The target is a histidine-containing phosphotransfer protein from Triticinae.

Target sequence: MLQDEGNPDFVANVVMLFCEEGERIIGELAKELDQPCVDYGKVDTFVDQLWGSSLYVGAQRVKNTCIQFHECCQEKSKVGCLKTLDYLRNDFYDLCSMFIP

Starting minibinder sequence: SSEEELKKKEEVLRKQLELYKKAREAFVEFLREVKGEDEEEMREKMREYLAKMGEKVAKKEKELIKELQ

This is the structural model for those sequences.
């Protein structure tokens, strides 16, 4: 987390923005994986955005899921990607529920 | 030897930690720059930052992970 800011409202705002962007990206991933012919390059690009973003907020669970997602993209495993997308949804639900009662 | 493998892993870890430090410092600076923006403008700039800089950081970390094998 961004511990150096010293303002709890600022930190909460950052995590809320990360959660909002993460939900948007998860929606894009679901859309891409629903295509008749999956573009795994495009899927992996969205995963990279979440992967790097997770480092900014210290969301280690999200990062670990992104690594797994990337491996599924390299294997071109639609089943693996869909299962990992479900893990990612759970990661975000748990993370965001800590900030939105 | 196993000593050489340990030194390799320690060097990669050091590079990963430096990458995280630089990425967080850059992100903090970005957040300071957008803090005075209206809510919609801040969301738009956040989306652009996460897409561009997040991809860049992820690619750098992937390269570091490849150095292990």
């Amino acid at each position: 987390m961004l511990q150096d800011e010293g303002n709890p409202d600022f930190v909460a705002n950052v995590v809320m923005l990360f959660c909002e962007e993460g939900e948007r990206i998860i929606g894009e991933l679901a859309k891409e994986l629903d295509q008749p012919c999956v573009d795994y390059g495009k899927v992996d690009t969205f995963v990279d955005q979440l992967w790097g973003s997770s480092l900014y907020v210290g969301a280690q669970r999200v990062k670990n899921t992104c690594i797994q997602f990337h491996e599924c993209c390299q294997e071109k495993s639609k089943v693996g990607c869909l299962k990992t997308l479900d893990y990612l949804r759970n990661d975000f639900y748990d993370l965001c529920s800590m900030f939105i009662p | 030897s196993s000593e050489e493998e340990l030194k390799k892993k320690e060097e990669v870890l050091r590079k990963q930690l430096e990458l995280y430090k630089k990425a967080r410092e850059a992100f903090v600076e970005f957040l300071r720059e957008v803090k005075g923006e209206d809510e919609e403008e801040m969301r738009e700039k956040m989306r652009e930052y996460l897409a561009k800089m997040g991809e860049k950081v992820a690619k750098k970390e992937k390269e570091l992970i490849k150095e292990l094998q």

Every structure and every effect on binding described here is computed, not measured.

## Trial 1

How do V28->A, L31->A and E61->L rate as changes to the binder? Very harmful, most likely: predicted binding is far worse, and the model cannot place the variant reliably.

In the starting design, the binder's L31, on helix 1, rests against the target's F10 and V14. Its E61, on helix 2, hydrogen-bonds to target W51 and forms a salt bridge with target K63, while V28 makes no lasting contact. Alanine offers less hydrophobic surface and leucine can make neither polar bond, so either loss could be responsible.

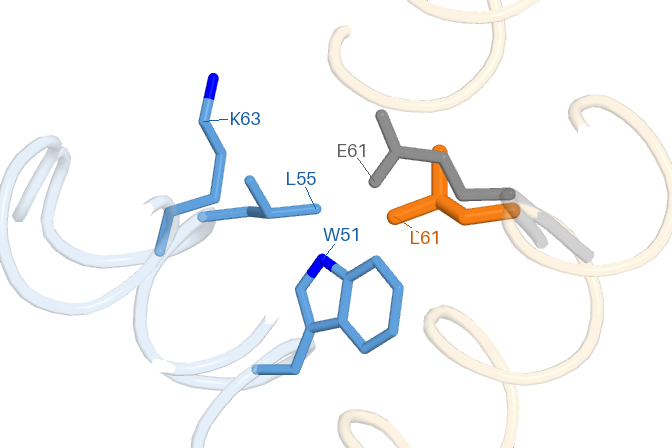
Binder mutation E61->L beside target W51, L55 and K63, with the old side chain gray, the new one orange and target residues blue. Only one of the repeated predictions is pictured each time, with dashes for its possible hydrogen bonds; the text counts only contacts that most of the models share.

## Trial 2

Does a variant with E10->A, R24->I and M42->G outperform the starting design? No, they are predicted to bind about equally.

Binder position 10 stays clear of the target. On helix 1, I24 settles against target Y56, which R24 only grazed, while on helix 2, G42 gives up a faint contact with target L17. Hydrogen bonds to target Y56 and Q49 disappear elsewhere. Gains and losses may cancel, and the starting design stays.

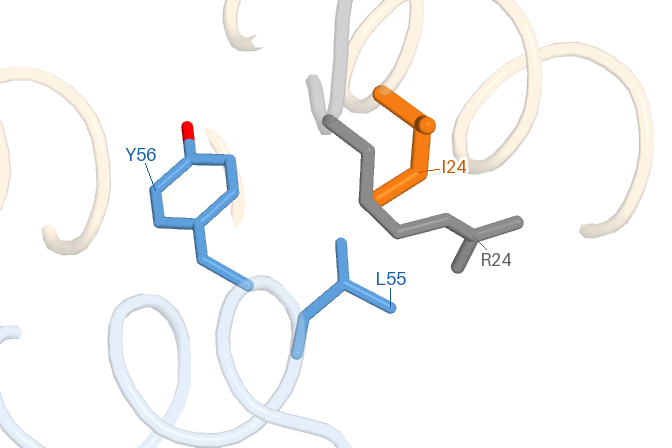
Binder mutation R24->I near target L55 and Y56.

## Trial 3

What effect do A51->L and E55->A have on binding? A favourable one: predicted binding improves, and this becomes the best design so far.

Both sit on binder helix 2. A51 touched target Q49, whereas the longer leucine reaches target E21. E55 lay against target T45, D48 and Q49, hydrogen-bonding to Q49, and alanine keeps only the D48 contact. Removing a negative charge beside that aspartate may be worth more than the bond. Binder R47 and L50 also gain contact with target L17. Neither mutation can take the credit alone, and both carry forward.

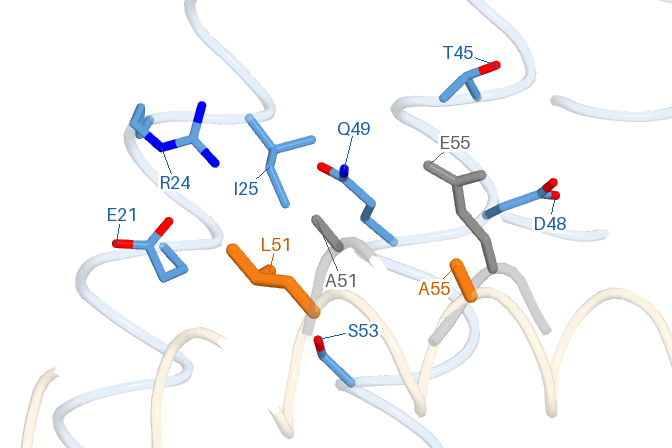
Binder mutations E55->A and A51->L near target E21, T45, D48 and Q49.

## Trial 4

Is a variant with R47->L, L50->H and E61->V better, worse or the same as the best design so far? Far worse, by prediction, with no dependable bound arrangement.

The binder's R47, on helix 2, formed salt bridges with target E20 and E21, and its L50 nestled among target L17, S53 and Y56. The mutations remove that positive charge, put a polar ring at a largely hydrophobic site and strip position 61 of its polar bonds. Any of these could be costly.

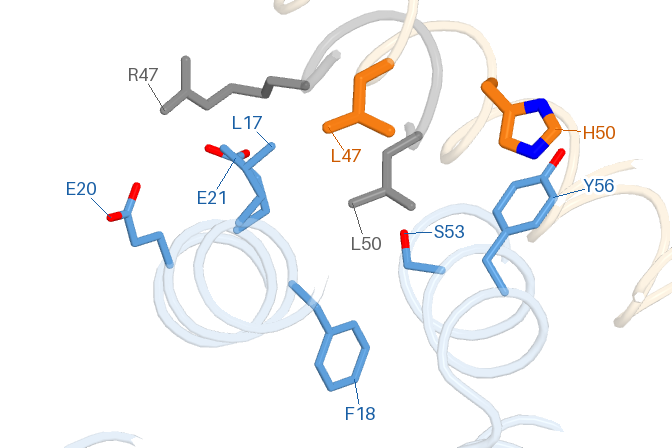
Binder mutations L50->H and R47->L, overlaid on the earlier design's pose, near target L17, E20, E21 and Y56.

## Trial 5

How should Y20->F, M46->Y, K59->E and E61->K be rated together? As very harmful to predicted binding, with no convincing placement on the target.

Two charges are reversed on binder helix 2. Position 59 turns negative near target D48, and position 61 turns positive where it paired with target K63, so repulsion is plausible at both. Binder Y20, against target L55, also loses its hydroxyl, and a bulky ring replaces M46, which brushed target N13, V14 and L17.

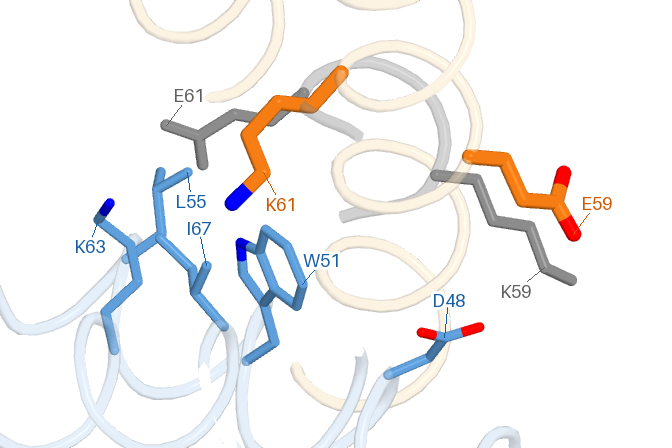
Binder mutations E61->K and K59->E, overlaid on the earlier design's pose, near target D48, W51 and K63.

## Trial 6

Do M46->L and K62->Y beat the best design so far? No, predicted binding falls far below it.

The binder's L46 sits more snugly against target V14 and L17 than methionine did, though its L50 loses contact with L17. Further along helix 2, Y62 still touches target W51 and H70 but cannot keep the lysine's salt bridges to target D44 and D48. That missing charge is the likelier cause.

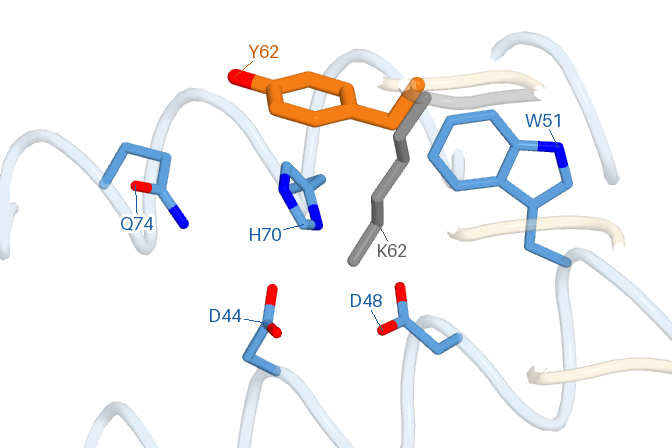
Binder mutation K62->Y among target D44, D48, W51 and H70.

## Trial 7

What do L50->F, L51->I, M53->Q and E61->S do to binding? They are strongly unfavourable in the prediction.

Some contacts on binder helix 2 look promising: F50 reaches target F18, and Q53 makes a backbone hydrogen bond with target Y56. However, I51 shifts from target E21 to Q49, and binder R47 loses its salt bridge to target E20. The short, uncharged S61 only skims target W51 and no longer pairs with K63. The lost charge pairs probably outweigh the gains.

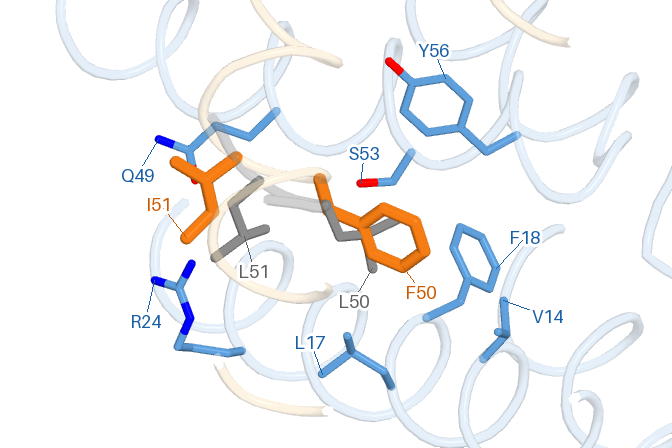
Binder mutations L50->F and L51->I near target L17, F18, Q49 and Y56.

## Trial 8

With R24->H, G54->H, E61->F and K62->L, is the binder better, worse or unchanged? It is predicted to be far worse, and its position on the target is uncertain.

Binder E61 and K62 both lose their charges, which rules out their salt bridges to target K63, D44 and D48. Binder G54 lies near target G52 and S53, where a histidine may not fit. R24 touched target M1, but the effect of replacing it cannot be separated from the rest.

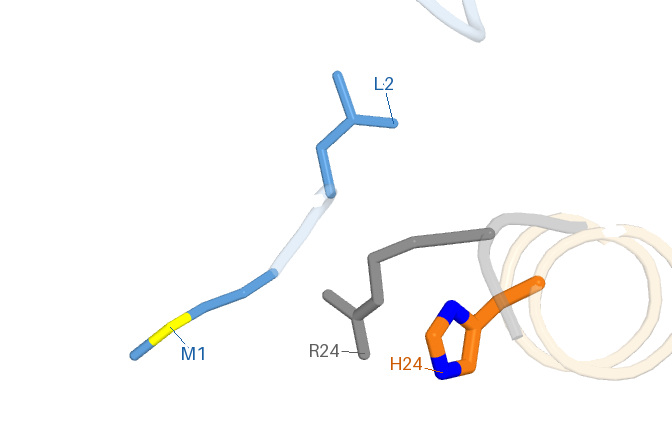
Binder mutation R24->H, overlaid on the earlier design's pose, near target M1 and L2.

## Trial 9

How do V28->F and R47->M rate? Harmful, most likely, as predicted binding declines.

On binder helix 1, F28 gains contact with target F10. M47 lies along target L17, E20 and E21, much as arginine did, but forms no salt bridges. Filling the space seems insufficient beside two glutamates that favour a positive partner.

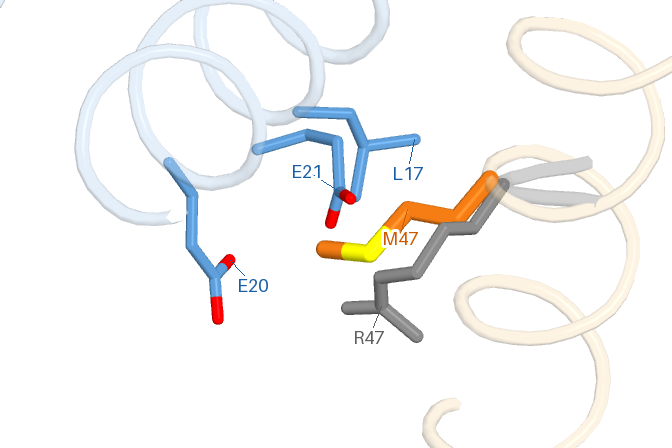
Binder mutation R47->M beside target L17, E20 and E21.

## Trial 10

Does the variant with A23->I and E61->V outperform the best design so far? No, it is expected to bind far worse, and the model finds no settled complex.

Binder A23, on helix 1, lies close to target Y56, where isoleucine could be crowded. Valine at binder position 61 can bond to neither target W51 nor K63. Every variant lacking E61 has fared poorly so far, though always with other mutations present.

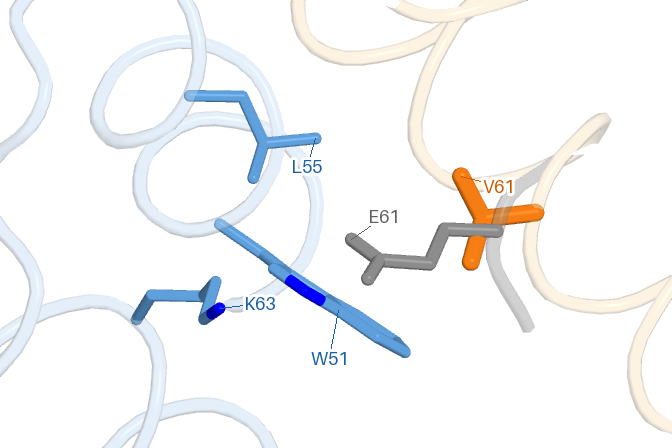
Binder mutation E61->V near target W51, L55 and K63.

## Trial 11

What is the effect of M46->R, R47->Q and K59->E? Predicted binding suffers greatly, and no trustworthy pose emerges.

Glutamine at binder position 47 is polar but has no charge to offer target E20 and E21. Arginine next door is probably no substitute, since position 46 faces the hydrophobic V14 and L17 of the target. Binder E59 may also be repelled by target D48.

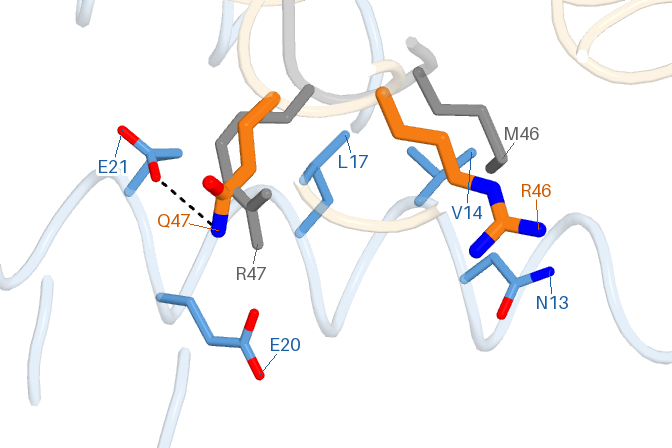
Binder mutations R47->Q and M46->R near target V14, L17, E20 and E21.

## Trial 12

Do L31->M and K62->I leave the binder better, worse or the same? Far worse, according to the prediction.

Binder M31 keeps the leucine's contact with target F10. I62 keeps the contacts with target W51 and H70 but loses both salt bridges, to D44 and D48. This echoes the tyrosine in trial 6 and strengthens the inference that position 62 needs its positive charge.

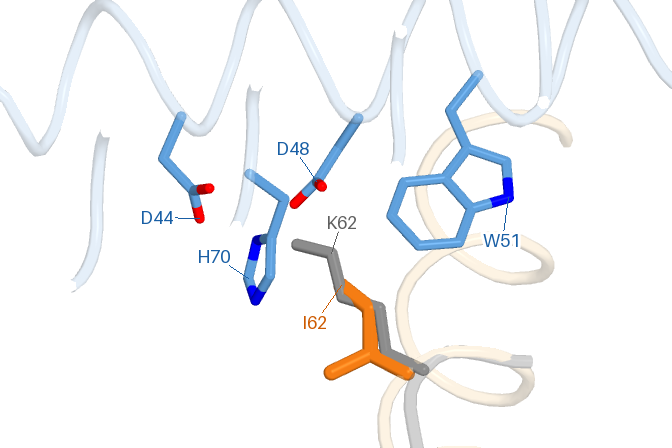
Binder mutation K62->I among target D44, D48, W51 and H70.

## Trial 13

How do Y20->D, V28->M, R43->F and L51->H rate as a set? Probably harmful: computed binding is worse.

Binder D20 stays against target L55 and adds a salt bridge to K63, while M28 merely brushes target M1. On binder helix 2, F43 touches target N13 and L17, and H51 trades contact with target E21 for a hydrogen bond to Q49. Target E20 loses its salt bridges from both binder positions 43 and 47, and leaving that acid unpaired may explain the decline.

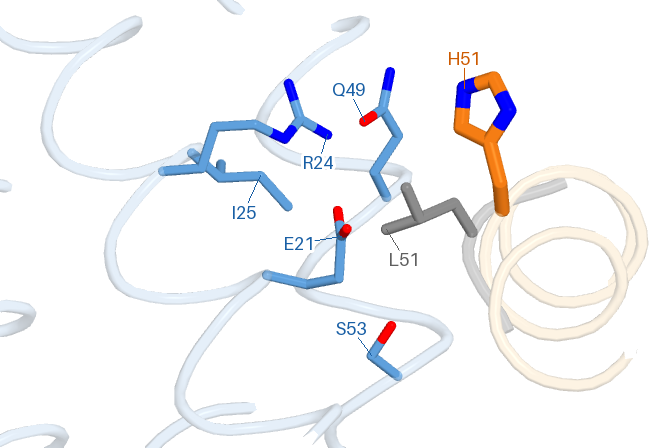
Binder mutation L51->H near target E21, R24 and Q49.

## Trial 14

Can V28->N, M42->R, M46->V and M53->T outperform the best design so far? Yes, predicted binding improves, and all four carry forward.

Binder R42 reaches target F10, where methionine had no lasting contact, and the compact V46 fits against target L17. N28 stays off the target, and T53 grazes target Y56 as its predecessor did. Elsewhere, binder L50 gains a backbone hydrogen bond with target S53. A closer fit along helix 2, with the charged anchors retained, may account for the gain.

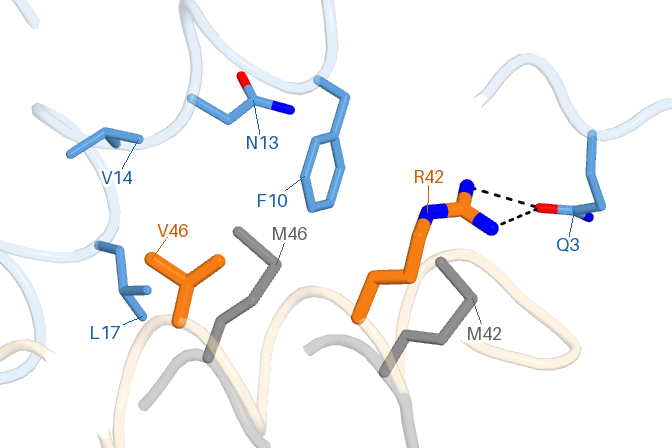
Binder mutations M46->V and M42->R near target F10, N13, V14 and L17.

## Trial 15

What effect do D38->T and E61->L have? An unfavourable one, with weaker predicted binding.

Binder position 38 is in a loop and has no stable target contact before or after, so this is the clearest look yet at position 61. Leucine still leans on target W51 but loses the hydrogen bond to it and the salt bridge to target K63. Binder Y20 also lets go of K63. The glutamate's carboxylate appears to be what counts.

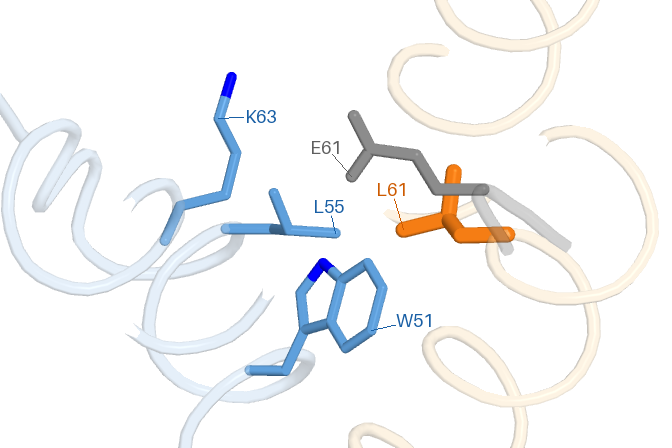
Binder mutation E61->L beside target W51, L55 and K63.

## Trial 16

Is a variant with E5->A, Y20->D and I65->L better, worse or the same as the best design so far? Better, by prediction, and all three mutations are kept.

Binder D20 remains against target L55 and replaces tyrosine's hydrogen bond to target K63 with a salt bridge. L65, on helix 2, keeps contact with target W51 but loses I67, and position 5 stays away from the interface. The new charge pair is a plausible contributor, though it is not isolated. D20 also appeared in the weaker variant of trial 13, where other losses may have masked a benefit.

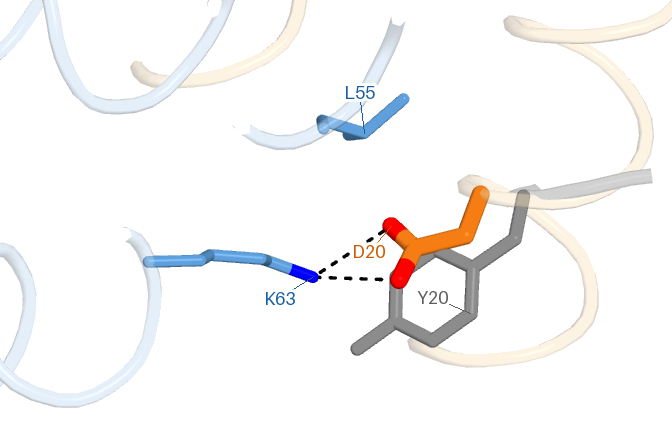
Binder mutation Y20->D beside target L55 and K63.

## What this target wants

The best design overall combines the mutations of trials 3, 14 and 16, and is predicted to bind far better than the start.

Final sequence: SSEEALKKKEEVLRKQLELDKKAREAFNEFLREVKGEDEEERREKVREYLLKTGAKVAKKEKELLKELQ

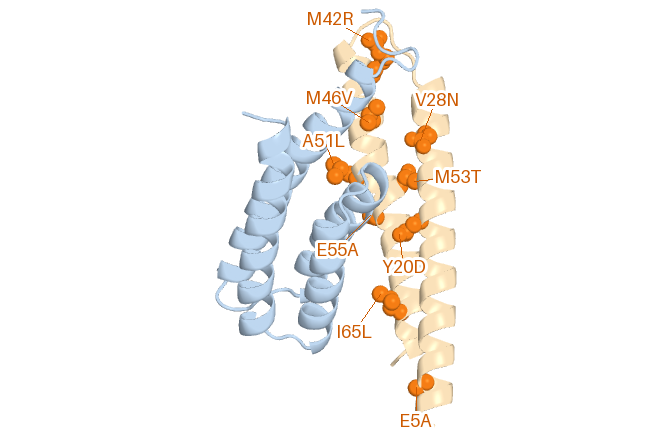
The final complex, with the target pale blue, the binder pale orange and side chains that differ from the start shown as orange spheres.

The predictions favour three charged anchors on the binder. Arginines at 43 and 47 meet target E20, with R47 also pairing with E21. Glutamate at 61 bonds to target W51 and K63, joined at K63 by aspartate at 20. Lysine at 62 pairs with target D44 and D48, supported at D48 by lysine at 59.

Around these anchors, the favoured design uses hydrophobic side chains. Binder F27, L31, V46, Y49 and L50 cover target V14, L17 and Y56, while L51 reaches target E21 and L65 rests on target W51. Small residues at binder positions 54, 55 and 58 lie close to target D48. Since mutations came in groups, these individual preferences are less certain.

The predictions argue most consistently against removing the binder's charges at 47, 61 or 62, even when the replacement keeps the nonpolar contacts. More tentatively, they disfavour acidic side chains facing target D48, and aromatic or charged ones at binder position 46.